Substitutions in a minibinder against a bacterial ArsR-type protein

The starting design is a three-helix minibinder of 66 residues, set against a bacterial HTH arsR-type domain-containing protein. Every structure and binding outcome here comes from computational prediction, not measurement.

Target sequence: MPHYNLPHNHGQKMASVLEKMPTGEDFQSVAEIFSGLGDSSRLRILWLLCHCEECTYNIAAAFGMSNPAASHHLRILKNSGLITSRRSGKEVYYTLADTPEARLLHKAVDSLFHITCPKE

Starting binder: PSLAERLSMKLSPKQRRRVQAALDELQEILREIREIRRSGKSSPATEIVIRFLEKAIAVLEAVLAN

Computed backbone of the complex, before any changes:
């Protein structure tokens, strides 16, 4: 597991989630199956937010993208109703929306990545 | 190799069971989200999730047909 140097420290739930993160090859493989569904970076962000709550800066750092690119994907996901945000202090945090649709999508995403996880 | 390439090869019985289990679960999820749409409670997220599931199911069905 690569050692992540996150720009912000939020009490470390992110670190434990990242220990369980699928490999970049696993993300690419699932994205290629769904190549007509959108951006593989957006799938990575969605997967993360199924499992934790994070700010834009940490999301960008975790996946090696620019802050504007991460913000773009977050706006699309939020406008779709799949994620929600809250302000806490100086930061905006994103997480999976608390809706039946988002919970069903979470189950579907987990099922697909389970196919590729030989340790399960 | 990609997941599609890995799964388009001849599957072992264990691998086939994993793909079939995922397919069964996605089909149940699709039934649940379609019920939300039928009930009149749909949102833009409802259609996005349905489209995602339909494409995922089609891919897994193609893999199992090998």
């Amino acid at each position: 597991m690569p050692h992540y140097n996150l720009p912000h420290n939020h009490g470390q739930k992110m670190a434990s989630v990242l220990e369980k993160m699928p490999t970049g090859e696993d993300f690419q493989s699932v994205a290629e199956i769904f190549s007509g569904l959108g951006d593989s970076s957006r799938l990575r962000i969605l997967w993360l937010l199924c499992h934790c709550e994070e700010c834009t800066y940490n999301i960008a750092a975790a996946f090696g993208m620019s802050n504007p690119a991460a913000s773009h994907h977050l706006r699309i996901l939020k406008n779709s109703g799949l994620i929600t945000s809250r302000r806490s202090g100086k930061e905006v945090y994103y997480t999976l929306a608390d809706t039946p649709e988002a919970r069903l999508l979470h189950k579907a995403v987990d099922s697909l990545f389970h196919i590729t996880c030989p340790k399960e | 190799p990609s997941l599609a390439e890995r799964l388009s090869m001849k599957l072992s019985p264990k691998q086939r069971r994993r793909v079939q289990a995922a397919l069964d679960e996605l089909q149940e999820i699709l039934r649940e989200i379609r019920e939300i749409r039928r009930s009149g409670k749909s949102s833009p997220a409802t259609e996005i999730v349905i489209r995602f599931l339909e494409k995922a199911i089609a891919v897994l069905e193609a893999v199992l047909a090998n």

The binder's first helix lies by target Glu25, Asp26 and Ser29. Its second follows the target helix that runs from Glu101 to Ile115. Its third reaches from target Ser80 across a nonpolar patch that includes Phe34, Leu105 and Leu112. Each step alters the parent, meaning the best binder so far.

Step 1 is Ser2→Thr, at a residue that grazes target Ser29 and Glu32. With this substitution, the modelled complex seems more tightly bound. Threonine makes the same light contacts, while binder Arg6 gains a hydrogen bond to the backbone of target Glu25. The branched side chain may steady the start of the first helix. Thr2 is carried forward.

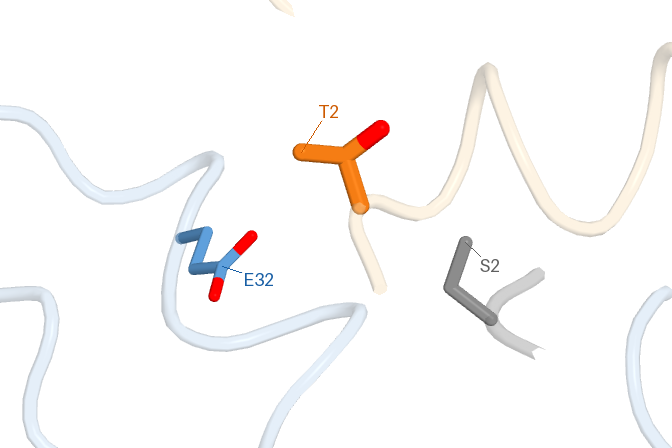
Ser2→Thr near target Glu32, with the old side chain gray, the new one orange and target residues blue. Here and below, any dashes link polar atoms that lie close in one sampled model; some don't hold up in repeat predictions, and the text doesn't count them.

Step 2 is Lys14→Asp, at a second-helix residue with no lasting target contact. Checked in silico, it looks like a wash. Aspartate stays clear of the target too, which probably explains why reversing the charge matters so little. The parent is unchanged.

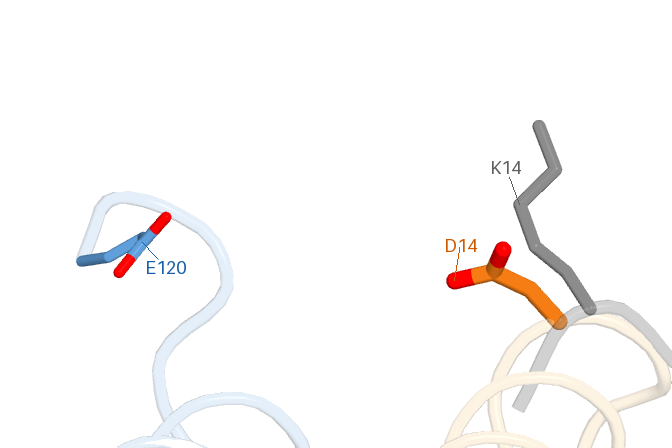
Lys14→Asp, shown with target Glu120.

Step 3 is Arg6→Ile. The arginine forms salt bridges with target Glu25 and Asp26 and hydrogen bonds to Ser29 and the Glu25 backbone. The change is predicted to hurt binding. Isoleucine holds no steady contact, presumably because a short hydrocarbon has neither the reach nor the charge for this acidic patch. Arg6 stays.

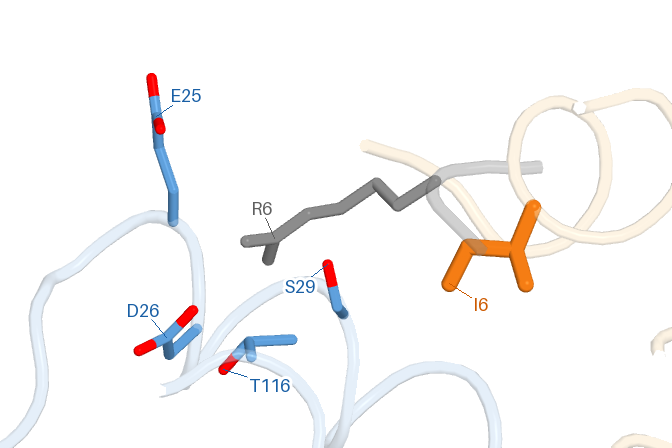
Arg6→Ile, with target Glu25, Asp26, Ser29 and Thr116.

Step 4 combines Val49→Pro, Phe52→Leu and Leu60→Tyr in the third helix. The valine rests on target Glu101 and Leu105, the phenylalanine fills the nonpolar patch, and the leucine meets target Ile115. My read of the prediction is a large loss in affinity. The model cannot place this variant reliably, and it is dropped. Proline could disrupt the helix, leucine underfill the patch, or tyrosine crowd its neighbors, but the effects cannot be separated.

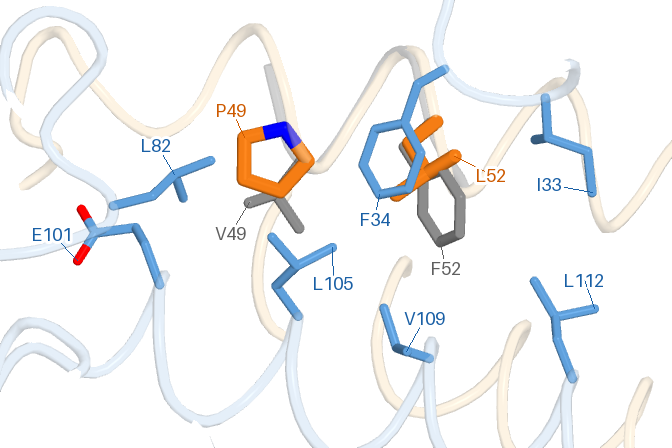
Phe52→Leu and Val49→Pro, with target residues including Phe34, Glu101, Leu105 and Leu112.

Step 5 is Ile48→Gln, where isoleucine lies against target Ser80. With glutamine, the predicted complex seems much more loosely bound. The Ser80 contact survives, but binder Arg6, far away, loses its salt bridge to target Asp26. A polar amide may sit poorly here and shift the binder, though the local contacts do not explain so large a drop. Ile48 stays.

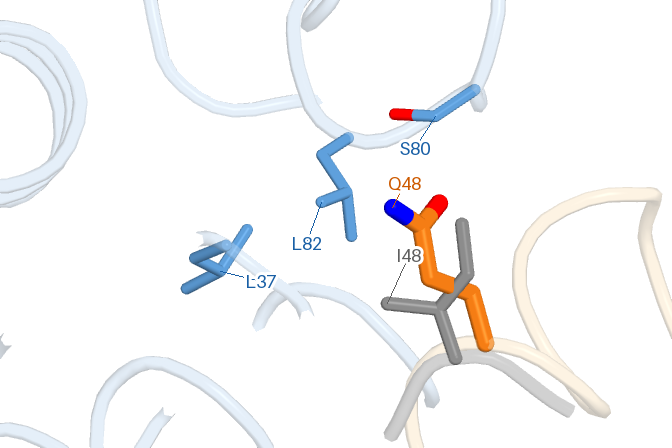
Ile48→Gln beside target Leu37, Ser80 and Leu82.

Step 6 combines Arg6→Ile, Leu26→Ile and Lys55→Arg. The arginine holds the acidic patch, the leucine touches target Ala108 and Leu112, and the lysine leans on target Ile33. In silico, the set looks like a downgrade. Binder Ile6 only brushes target Thr116, binder Ile26 loses target Ala108, and binder Arg55 moves to target Leu37. Arg6→Ile was unfavorable alone, so the other two cannot be judged. None is kept.

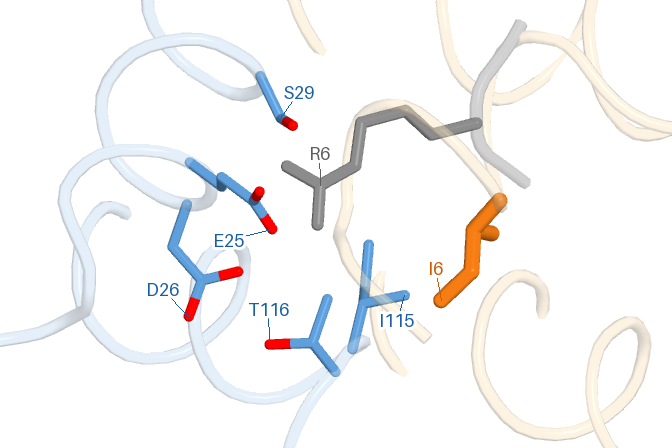
Arg6→Ile, with target Glu25, Asp26, Ser29, Ile115 and Thr116.

Step 7 is Leu3→Val, at a residue resting on target Ser29. The change is expected to weaken binding. Valine meets target Glu32 instead, binder Pro1 loses its backbone hydrogen bond to target Ser29, and binder Arg6 loses some of its hold on target Glu25. The shorter side chain probably reseats the first helix. Leu3 stays.

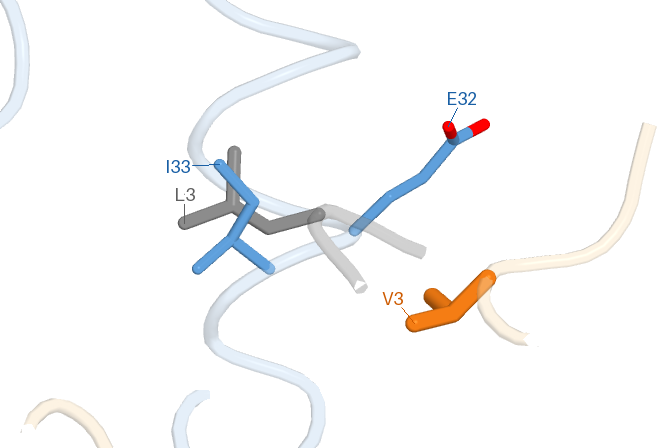
Leu3→Val near target Glu32 and Ile33.

Step 8 combines Ala4→Arg, Ser43→Thr and Pro44→Arg. The alanine has no steady target contact, while the serine and proline skim target Glu101 and Ser80, respectively. My read of the model is a probable gain in affinity. Binder Arg4 makes no steady contact, Thr43 still skims target Glu101, and Arg44 lightly touches target Asn79 and Ser80. These contacts explain little, and no single substitution can be credited. All three enter the parent.

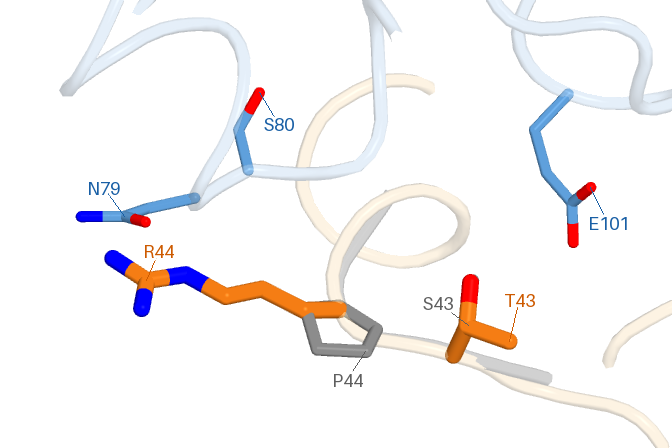
Pro44→Arg and Ser43→Thr, with target Asn79, Ser80 and Glu101.

Step 9 is Arg6→Gln. In this parent, the arginine pairs with target Asp26, hydrogen bonds to Glu25 and Ser29, and touches Thr116. With glutamine, the computed complex seems more loosely bound. The amide only grazes target Ile115 and Thr116, suggesting that polarity cannot replace arginine's length and charge. The parent stands.

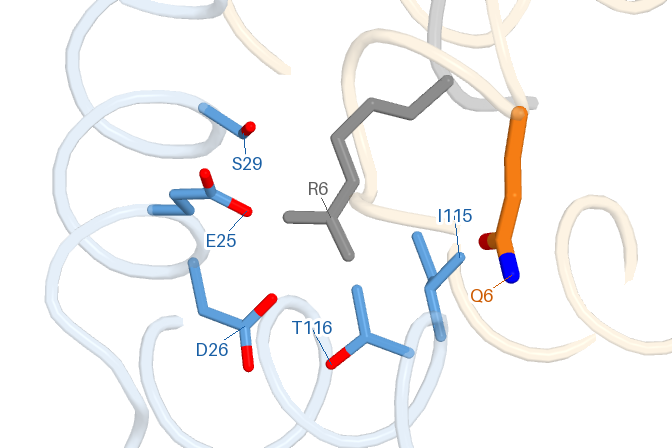
Arg6→Gln, with target Glu25, Asp26, Ser29, Ile115 and Thr116.

Step 10 combines Leu3→Phe, Arg44→Gln and Phe52→Gln. The leucine makes a backbone hydrogen bond with target Ser29, the arginine skims target Asn79 and Ser80, and the phenylalanine occupies the nonpolar patch. Checked computationally, this looks like a downgrade. Binder Phe3 gains packing and Gln44 changes little. Binder Gln52 bonds to the backbone of target Gly36 and Leu37 but leaves Ile33, Leu105, Val109 and Leu112. That lost nonpolar burial is a plausible cause, though not an isolated one. The set is dropped.

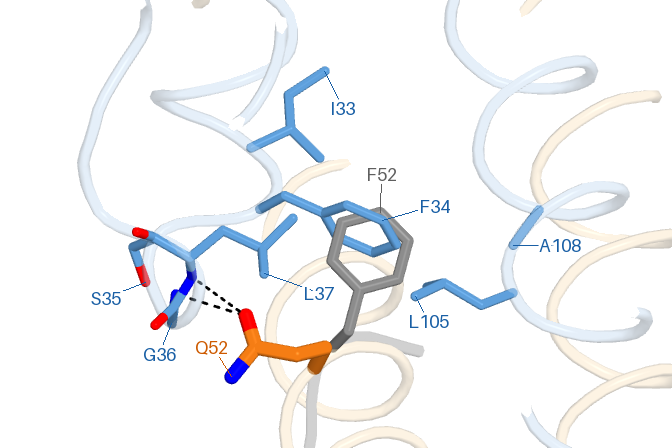
Phe52→Gln, with target residues including Phe34, Gly36, Leu37 and Leu105.

Step 11 combines Arg6→Asn, Lys55→Leu and Leu60→Arg, whose original side chains meet the target's acidic patch, Ile33 and Ile115, respectively. The change is predicted to hurt binding badly. No dependable pose emerges, and the parent stays. Removing a charge from the acidic patch and adding one beside a nonpolar residue could both contribute.

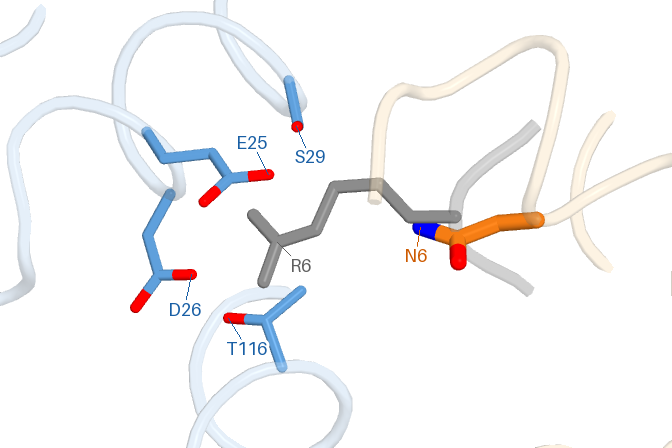
Arg6→Asn, with target Glu25, Asp26, Ser29 and Thr116.

Step 12 pairs Thr2→Asn with Arg18→Trp. The threonine touches target Glu32, and the arginine hydrogen bonds to the backbone of target His114, Ile115 and Cys117. I read the prediction as a large loss in affinity. Binder Asn2 loses contact, and Trp18 rests on target Pro118 without those bonds. Arginine probably suits the free carbonyls at the end of the target helix, although either substitution could be responsible. Neither is kept.

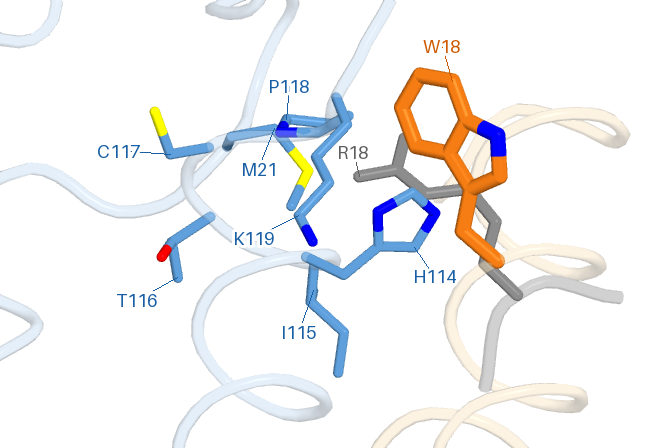
Arg18→Trp, with target Met21 and His114 through Lys119.

Step 13 combines Arg18→Glu, Arg44→Phe and Leu53→Gln. The arginines meet that helix end and the target's Asn79 and Ser80, respectively, while the leucine just reaches target Ala108. With these, the modelled complex seems far more loosely bound. Its pose is too uncertain to interpret, and the set is discarded. Glutamate cannot donate hydrogen bonds to carbonyls, and Gln53 might disturb the binder's own core.

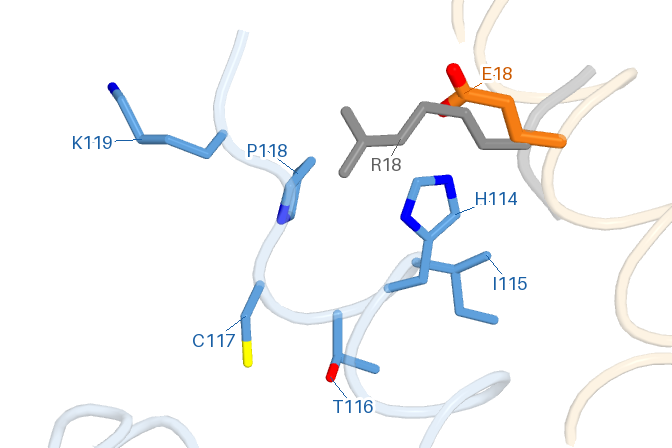
Arg18→Glu, with target His114 through Lys119.

Step 14 combines Leu3→Glu, Arg6→Met and Ile36→Leu. The leucine's backbone bonds to target Ser29, the arginine engages the acidic patch, and the isoleucine touches target Pro100. In silico, this looks like a major downgrade. Binder Leu36 keeps its contact and adds target Glu101, but binder Glu3 and Met6 both disengage. Losing a positive charge and adding a negative one near target acids likely loosens the first helix. The parent is retained.

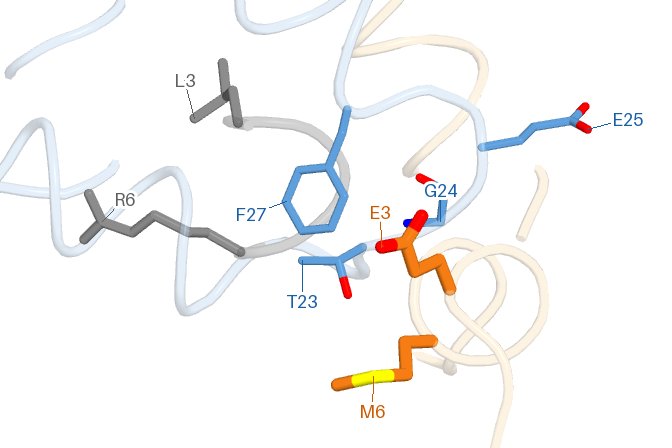
Arg6→Met and Leu3→Glu, with target Thr23, Gly24, Glu25 and Phe27.

Step 15 is Ile29→Val, where isoleucine sits against target Leu104, Lys107 and Ala108. The change is computed to hurt binding sharply. Valine no longer reaches Ala108, and binder Val49 and Phe52 lose target Glu101 and Val109, respectively. One missing carbon apparently spoils a close fit that also positions the third helix. Ile29 stays.

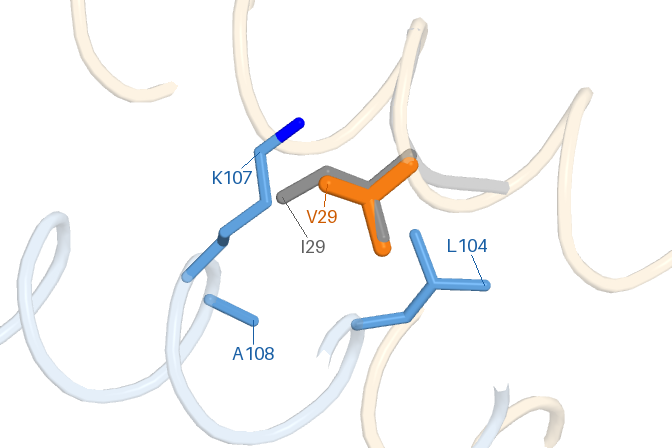
Ile29→Val against target Leu104, Lys107 and Ala108.

Step 16 pairs Arg51→Asp with Lys55→Arg. The arginine has no lasting target contact, and the lysine lies on target Ile33. My read is a probable gain in predicted affinity. Binder Asp51 grazes target Ser35, Arg55 covers both target Ile33 and Ser35, and binder Phe52 and Leu60 add target Val30 and Leu112, respectively. One helical turn apart, the new acid and base might pair and steady the helix, but neither is tested alone. Both join the parent.

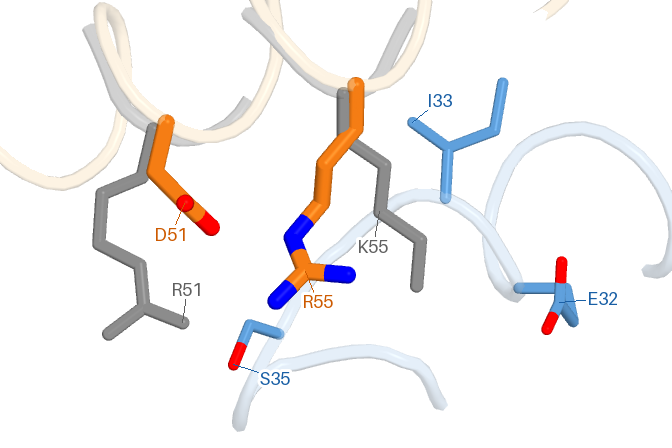
Lys55→Arg and Arg51→Asp, with target Glu32, Ile33 and Ser35.

Step 17 combines Ser8→Thr, Glu25→Thr and Val63→Ala. Only the binder's Glu25 has steady contacts, lying along target Lys107 and hydrogen bonding to Ser111. With these substitutions, the predicted complex seems much more loosely bound. Binder Thr25 scarcely reaches target Ser111, and binder Pro1 and Thr2 lose their contacts. Losing the long acid is a likely cause, though the other two could affect the fold. The set is dropped.

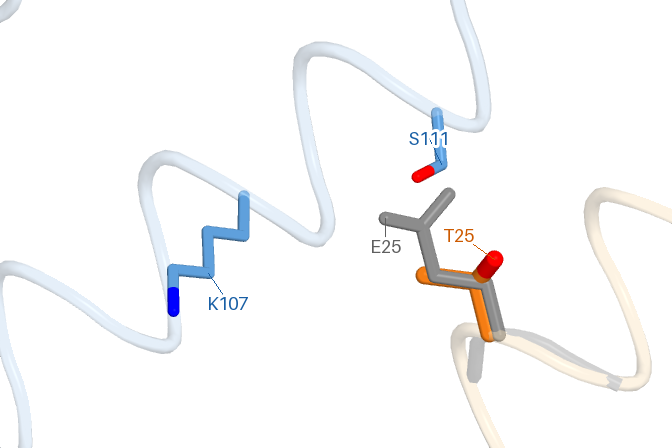
Binder Glu25→Thr, with target Lys107 and Ser111.

The best design is the one from step 16, carrying Ser2→Thr, Ala4→Arg, Ser43→Thr, Pro44→Arg, Arg51→Asp and Lys55→Arg. It is predicted to bind far better than the start, with a confidently modelled interface.

Final binder: PTLRERLSMKLSPKQRRRVQAALDELQEILREIREIRRSGKSTRATEIVIDFLERAIAVLEAVLAN

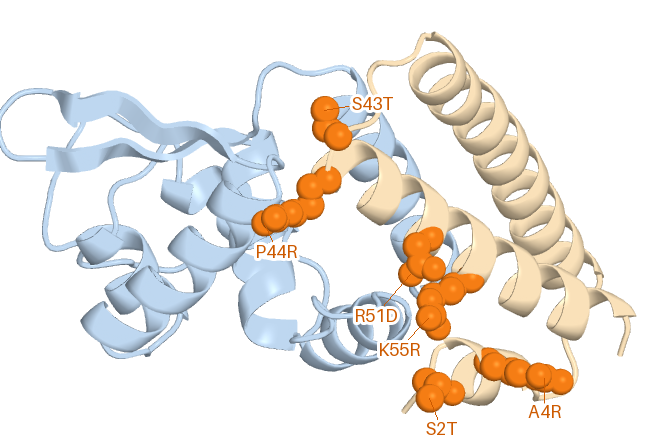
The final complex, with the target pale blue, the binder pale orange and side chains that differ from the start as orange spheres.

For this target, the predictions favor close nonpolar packing bordered by long charged side chains. Single substitutions give the firmest evidence, supporting binder Arg6 at the acidic patch, Leu3 over valine, Ile29 against target Ala108, Ile48 by target Ser80, and Thr2 over serine. Combined substitutions suggest keeping binder Phe52 in the nonpolar patch, Leu60 on target Ile115, Arg18 at the target helix end, and the binder's Glu25 by target Lys107 and Ser111. The predicted gains come from the rim, with the central residues intact. The models disfavor removing the arginine at binder position 6, shortening fitted hydrophobic side chains, and putting polar groups in their place.